# Design review: a minibinder for a Gemmatimonas four-helix bundle protein

The site on this four-helix bundle protein from Gemmatimonas poses a problem of mixed chemistry. Its helices expose a tryptophan and several aliphatic side chains, bordered by histidines, arginines and glutamates. A binder has to cover the nonpolar surface while leaving the polar groups either paired or in water. All binding effects described here come from structure-based predictions, and neither the structures nor the outcomes are measured.

Target sequence: MQDPANIQAWHRAIELAVRVHRITRSIRRAEAPGLASQLRRAVGSIPTNIAEGVGQPTAADCARFLSYAISSAFEVESHLVLAEKLGLRLPGIGDAIDETRQVRRMTYGLRQHFVRKAADEKAAAKGKEASRPSDLPPPP

Starting minibinder: SILREIISAFKDFIQAYAGDDDDDDDSKKKKAKKRLEEALEKAEKNGGFSDDFLKIYREFMRVMSE

This is the structural model for those sequences.
Amino acid sequence: MQDPANIQAWHRAIELAVRVHRITRSIRRAEAPGLASQLRRAVGSIPTNIAEGVGQPTAADCARFLSYAISSAFEVESHLVLAEKLGLRLPGIGDAIDETRQVRRMTYGLRQHFVRKAADEKAAAKGKEASRPSDLPPPP
Amino acid sequence: SILREIISAFKDFIQAYAGDDDDDDDSKKKKAKKRLEEALEKAEKNGGFSDDFLKIYREFMRVMSE
């Protein structure tokens, strides 16, 4: 059912979600309205999209959901960098930014696996069509 | 499978706990938490999942519920 590498990326994303969630508790609403909830939604979407992806019936759909997870990781990084630029002093935020990047890179590697698999599936299907006797042109 | 059940319950848990305080739905949160707890208990009884695997989910639940 599941590739162990797929499970590893998901585990790292869950650990990231815990880390970022703890950071959001230090964000005062008056200093950064909406930032904490946006961070929680974005970071929660990373493991959610990885889990949705690995459950898909085709490699192309797996890759698509992993693209959504990567987009969520960029969003998390953007929110964390914004928090720094706003002058919020959030212990552990540098480590959280680094971990977000690592999770994104791991998820990207996983996505590239499924991109290659989807290309192989498409090539195999095309090879089957090419080996059939298809000696008639389509009608105009 | 038990793993698919955990993933499904986790998705519901994330959606229930990610929202703004204004949209807080304690019934939805309690239901999602209970569902994930039950899935993890089932996984623990069945075996085939490491203690670290189960611990990560339980720690996540604890932190999100604080």

In the starting model, binder helix 1 runs along target Gly44, Pro47, Thr48, Ala51 and Glu52, while binder helix 3 follows the target from Trp10 to Arg25. Each variant is made from, and compared with, the template, meaning the best design so far.

## Helix 1 and the binder's C-terminal end

Ile7Arg, in binder helix 1, weakens the modelled interaction. The isoleucine rests against target Ala51, whose methyl group offers nothing to a charge. The variant cannot be placed reliably on the target, so its contacts are unknown, but a long cation is probably a poor match for this nonpolar spot.

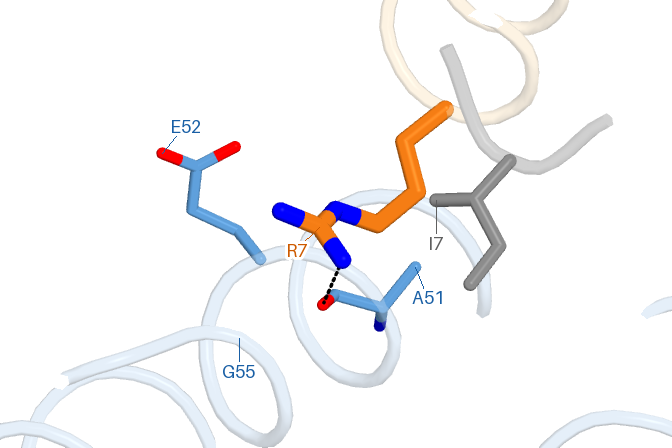
Binder Ile7Arg near target Ala51, Glu52 and Gly55, with the old side chain in gray, the new one in orange and target residues in blue. These views use one predicted model apiece and draw its polar contacts as dashes; the text goes by what most predictions agree on, which may be fewer bonds.

With Glu66Gln, at the binder's C terminus, the modelled interaction also gets weaker. Glu66 lies against target Arg25 and forms a salt bridge with it. Glutamine has nearly the same shape but no charge, which suggests that the ion pair matters, although the variant's binding geometry is uncertain.

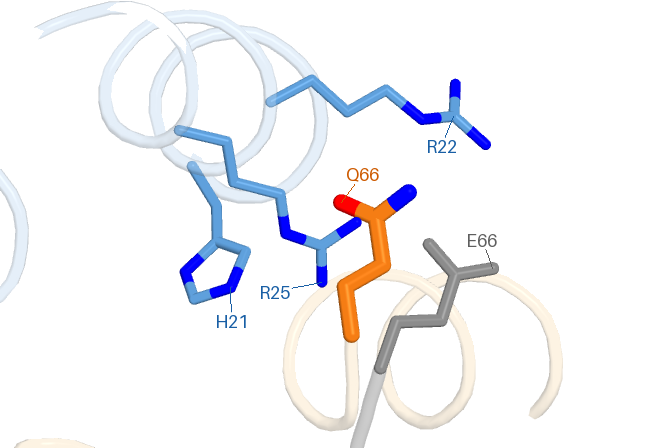
Binder Glu66Gln, laid onto the template's pose, with target His21, Arg22 and Arg25.

Met64Arg, near the end of helix 3, gives a weaker modelled interaction. Methionine provides a flexible, neutral surface for target His21. No dependable pose emerges for the arginine variant, but one plausible cost is extra positive charge near target Arg25 and Arg40. The starting design remains the template.

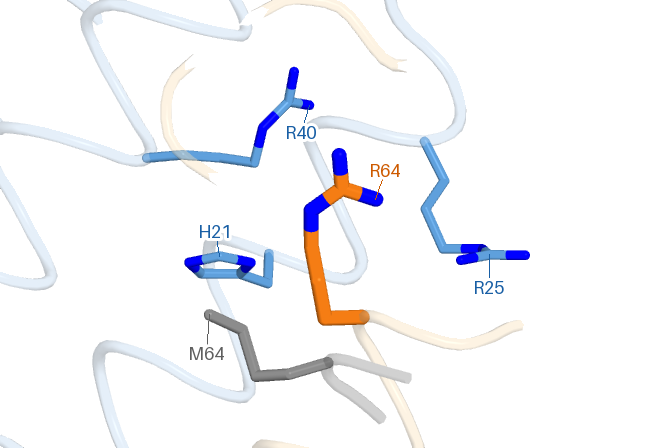
Binder Met64Arg with target His21, Arg25 and Arg40.

## Helix 3 at target Trp10

Tyr57Ile strengthens the modelled interaction, and this variant becomes the template. The tyrosine contacts target Trp10 and Ile14, whereas the isoleucine here contacts Trp10 alone. Elsewhere, binder Gly19 gains a backbone hydrogen bond to target Arg40, binder Asp20 a salt bridge to the same arginine, and binder Glu66 a backbone hydrogen bond to target Arg25. A compact aliphatic side chain may let the binder settle more closely than a bulky ring allows.

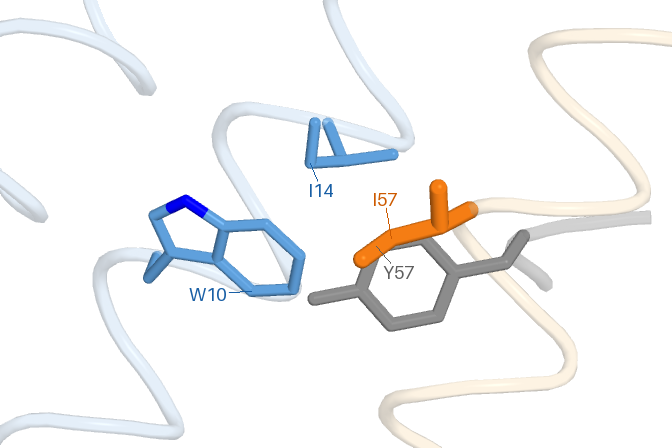
Binder Tyr57Ile beside target Trp10 and Ile14.

## Helix 1 and the loop after it

The modelled interaction gets weaker with Ile7Pro/Ala18Glu/Asp20Ser. Binder Ile7 touches target Ala51 and Glu52, while the proline meets Trp10 and Ala51. At the end of helix 1, binder Ala18 lies against target Arg40 and Arg41 and makes a backbone hydrogen bond to Arg40. Glutamate stays against Arg40 but bonds to target His21 instead. In the loop, serine gives up the salt bridges from Asp20 to target Arg29 and Arg40 and finds no lasting partner.

The binder also shifts, bringing its Phe10 onto target Trp10 and losing the backbone hydrogen bonds from its Gly19 and Glu66. Helix strain from proline and the lost ion pairs are both plausible causes, but their effects cannot be separated.

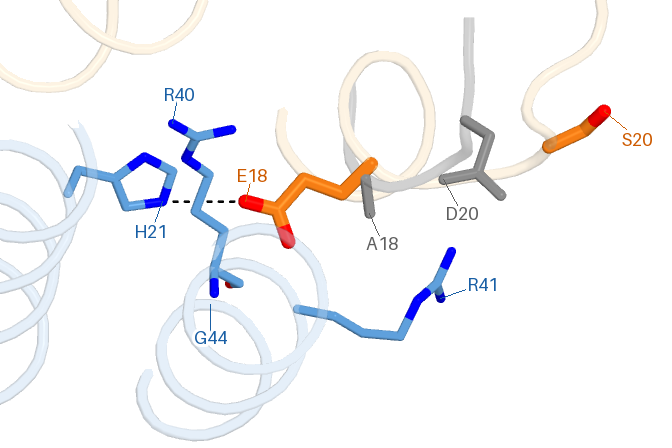
Binder Ala18Glu and Asp20Ser with target His21, Arg40, Arg41 and Gly44, the old binder laid onto the new pose.

Lys11Ile, in the middle of helix 1, makes the modelled interaction much weaker. The lysine lies across target Thr48 and pairs its amino group with target Glu52. Isoleucine has neither that reach nor that charge, and the variant has no well-defined placement. The salt bridge probably helps hold helix 1 in register.

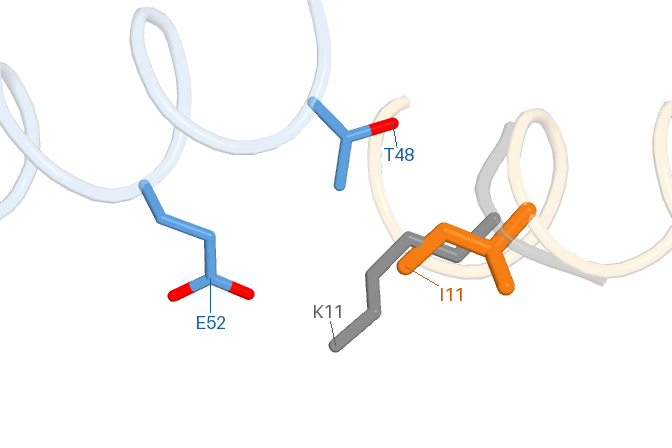
Binder Lys11Ile with target Thr48 and Glu52.

Asp22Gly leaves the modelled interaction essentially unchanged. Neither residue at this binder loop position keeps a steady contact with the target, which fits the lack of effect. The mutation is not carried forward.

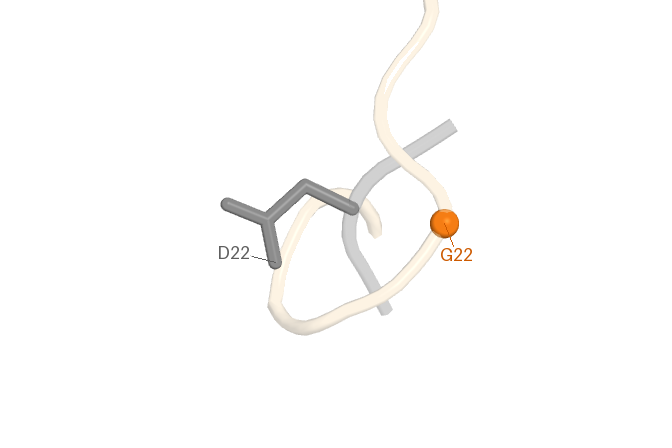
Binder Asp22Gly, with no target residue close enough to be drawn.

Ala18Leu, at the end of helix 1, results in a weaker modelled interaction. Leucine reaches target His21 and still touches Arg40, but it lacks alanine's backbone hydrogen bond to Arg40 and its contact with Arg41. Binder Asp20 also loses its salt bridge to target Arg40, and binder Glu66 its backbone bond to target Arg25. There may be little room here for a larger side chain, a reading that also fits the glutamate variant.

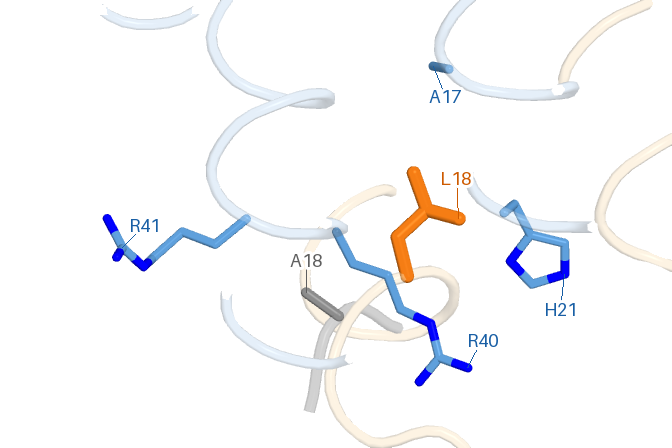
Binder Ala18Leu among target Ala17, His21, Arg40 and Arg41.

After Gly19Ser, in the adjoining loop, the modelled interaction is about as strong as before, and the template keeps glycine. Serine only grazes target Ser37 and Arg40, without glycine's backbone hydrogen bond to Arg40. The backbone bond from binder Glu66 to target Arg25 disappears too. Both bonds therefore seem dispensable, and are unlikely to explain the gain from Tyr57Ile.

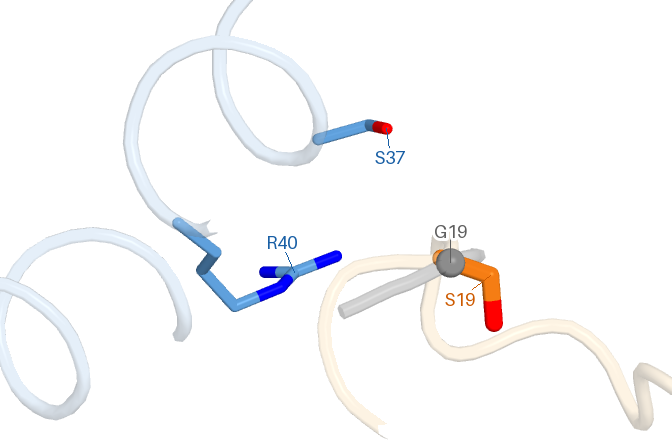
Binder Gly19Ser near target Ser37 and Arg40.

## The surface from target Ile7 to Val18

Phe53His, early in helix 3, weakens the modelled interaction. Phenylalanine sits against target Trp10, whereas histidine contacts target Ile7 and His11. Binder Asp20 trades its salt bridge with target Arg40 for a hydrogen bond to Ser37, and binder Ile56 picks up target Glu15. Binder Ile7 loses contact with target Glu52, and binder Ala18 loses its backbone bond to Arg40. Among these changes, the likeliest cost is that the more polar ring no longer covers the tryptophan.

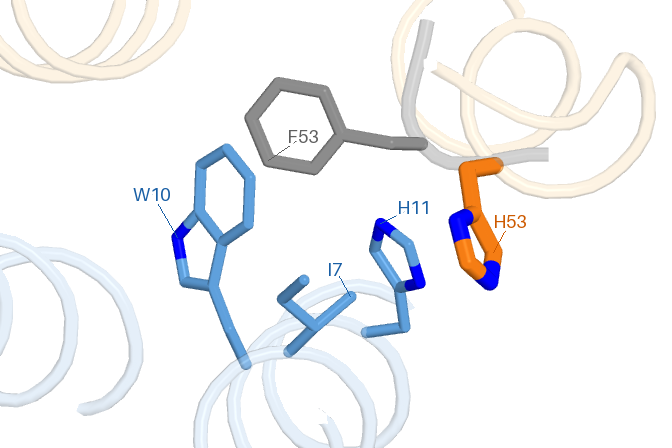
Binder Phe53His with target Ile7, Trp10 and His11.

Phe53Leu/Ile56Ala/Glu59Gln, all in helix 3, produces a stronger modelled interaction and becomes the template. Leucine keeps the contact with target Trp10 and adds His11. Where binder Ile56 presses against target His11 and Ile14, alanine only brushes them and Glu15. Binder Glu59 has no steady partner, but glutamine lies against target Val18.

The binder moves as well. Its Leu3 now meets target Gln2, its Lys11 lies closer against Glu52, and its Val63 reaches His21, while its Ala18 and Gly19 let go of target Arg40. Smaller side chains at positions 53 and 56 may allow a better seating, but no single mutation can be given the credit.

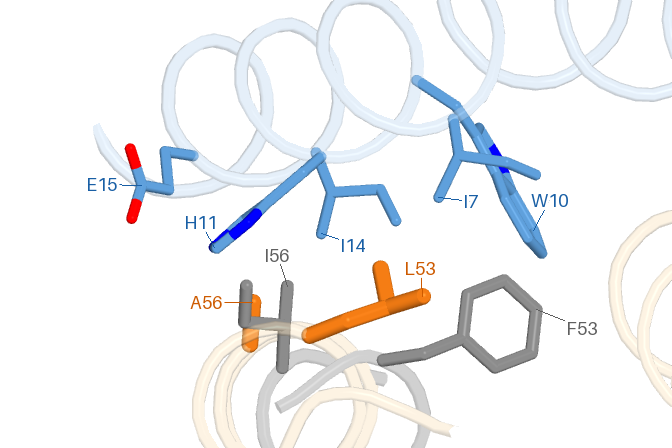
Binder Phe53Leu and Ile56Ala with target Ile7, Trp10, His11, Ile14 and Glu15.

With Leu3Arg/Ile7Met/Leu53Lys, spanning helices 1 and 3, the modelled interaction becomes far weaker. In the template, binder Leu3 contacts target Gln2 and Ile7, binder Ile7 contacts target Trp10, Ala51 and Val54, and binder Leu53 covers target Trp10 and His11. The variant yields no trustworthy pose. Burying positive charges in this largely nonpolar cluster is probably costly, and the effect of the methionine alone is unknown.

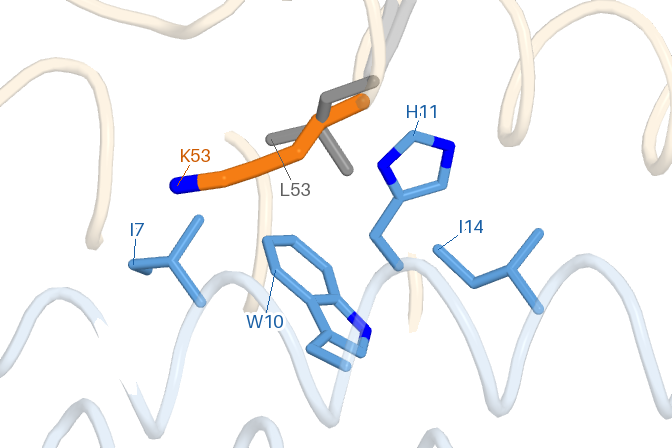
Binder Leu53Lys, with the variant laid onto the template's pose, near target Ile7, Trp10, His11 and Ile14.

Gln59Phe, midway along helix 3, sharply weakens the modelled interaction. Both side chains touch target Val18, and the variant even adds contacts from binder Ala56 to target His11 and from binder Val63 to Val18. However, binder Glu66 loses its salt bridge to target Arg25. That loss recalls Glu66Gln, though the contacts do not fully explain so large a drop.

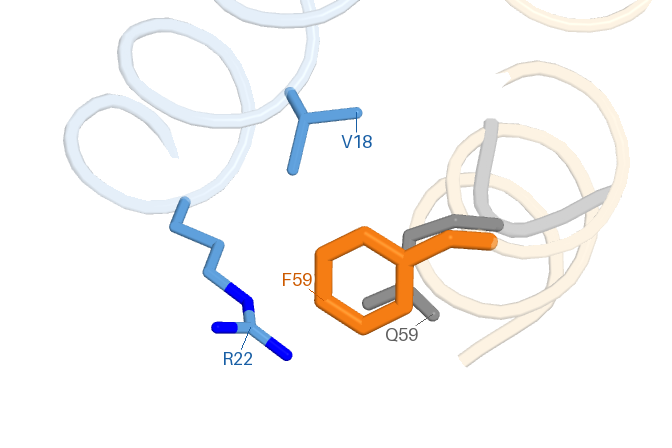
Binder Gln59Phe beside target Val18 and Arg22.

A much weaker modelled interaction follows from Ile57Trp in the same helix. In this template the isoleucine touches target Ile14, while tryptophan spans both Trp10 and Ile14. The binder shifts, so that its Ala18 regains the backbone bond to target Arg40 and its Val63 meets Val18, but its Leu3 leaves target Gln2. Taken with Tyr57Ile, this suggests that a large ring at position 57 disturbs the overall fit, even when it touches more of the target.

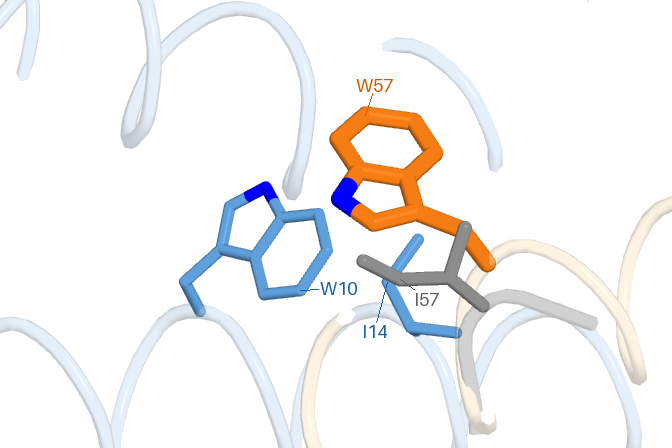
Binder Ile57Trp beside target Trp10 and Ile14.

Phe60Leu, a turn further along helix 3, makes the modelled interaction much stronger and joins the template. Leucine contacts the same target residues as phenylalanine, namely Ile14, Ala17 and Val18, and binder Val63 gains a contact with Val18. That gain also appears with Gln59Phe and Ile57Trp, so it cannot account for the result alone. A reasonable inference is that leucine fits the shape of this aliphatic patch better than a broad, flat ring does.

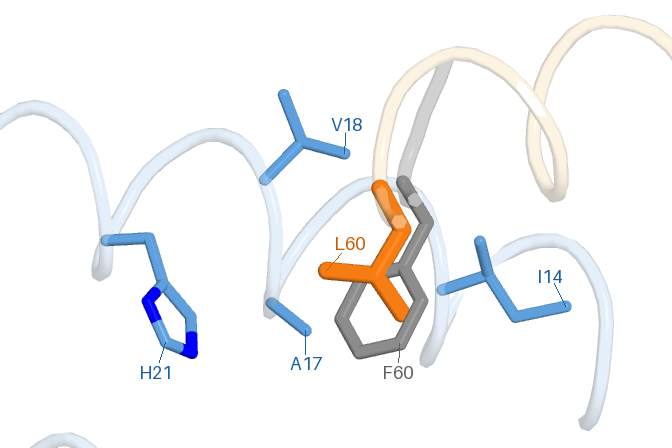
Binder Phe60Leu with target Ile14, Ala17, Val18 and His21.

## Where helices 1 and 3 meet the target together

Phe10Ser/Lys11His/Ile57Thr leaves the modelled interaction far weaker. In the template, binder Phe10 bridges target Trp10, Ile14 and Pro47, and binder Ile57 shares Trp10 and Ile14 with it. Binder Lys11 lies along target Thr48 and pairs with Glu52. The variant's position cannot be predicted with confidence. Serine and threonine offer less nonpolar surface, and histidine is shorter than lysine and mostly neutral, so any of the mutations could contribute.

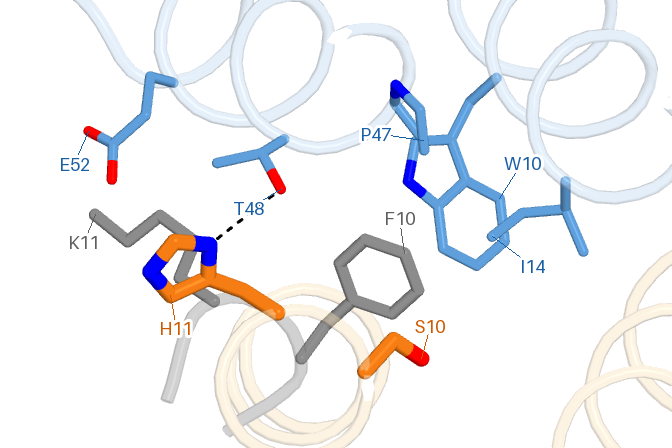
Binder Phe10Ser and Lys11His with target Trp10, Ile14, Pro47, Thr48 and Glu52.

## The whole interface

The best design carries Phe53Leu/Ile56Ala/Tyr57Ile/Glu59Gln/Phe60Leu. Its modelled interaction is much stronger than that of the starting design, and its interface is predicted with confidence.

Final sequence: SILREIISAFKDFIQAYAGDDDDDDDSKKKKAKKRLEEALEKAEKNGGFSDDLLKAIRQLMRVMSE

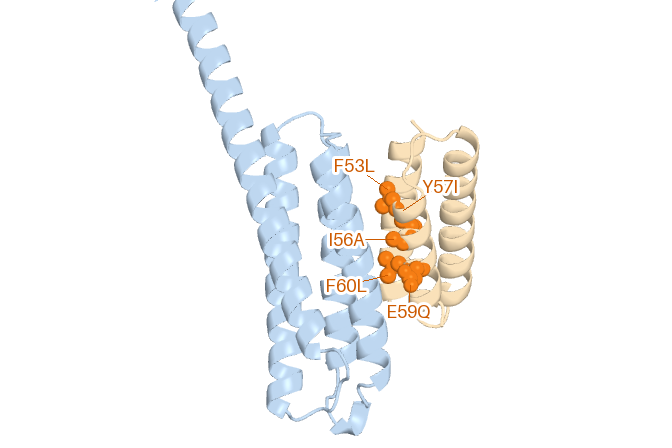
The final complex, with the target in pale blue, the binder in pale orange and the side chains that differ from the start as orange spheres.

The predictions favor a nonpolar center over target Trp10, Ile14, Ala17 and Val18. On binder helix 3, this means medium-sized aliphatic side chains. Ile57 and Leu60 are each supported by a single mutation, while Leu53 is supported only together with Ala56 and Gln59. Binder Val63 and Met64 extend the packing to target His21. On binder helix 1, Leu3, Ile7, Phe10 and Ile14 complete the nonpolar face, so an aromatic ring does have a place in this interface.

At the edges, the predictions favor complementary charges, with binder Lys11 facing target Glu52 and binder Glu66 facing target Arg25. Binder loop positions 19 and 22 appear indifferent to the substitutions tried.

The predictions disfavor large aromatic rings at binder positions 57, 59 and 60, arginine at 7 or 64, histidine at 53, leucine at 18, and removal of the charge at 11 or 66. Overall, they favor a close-fitting hydrophobic face, free of added charge around target Trp10, with a salt bridge on either side.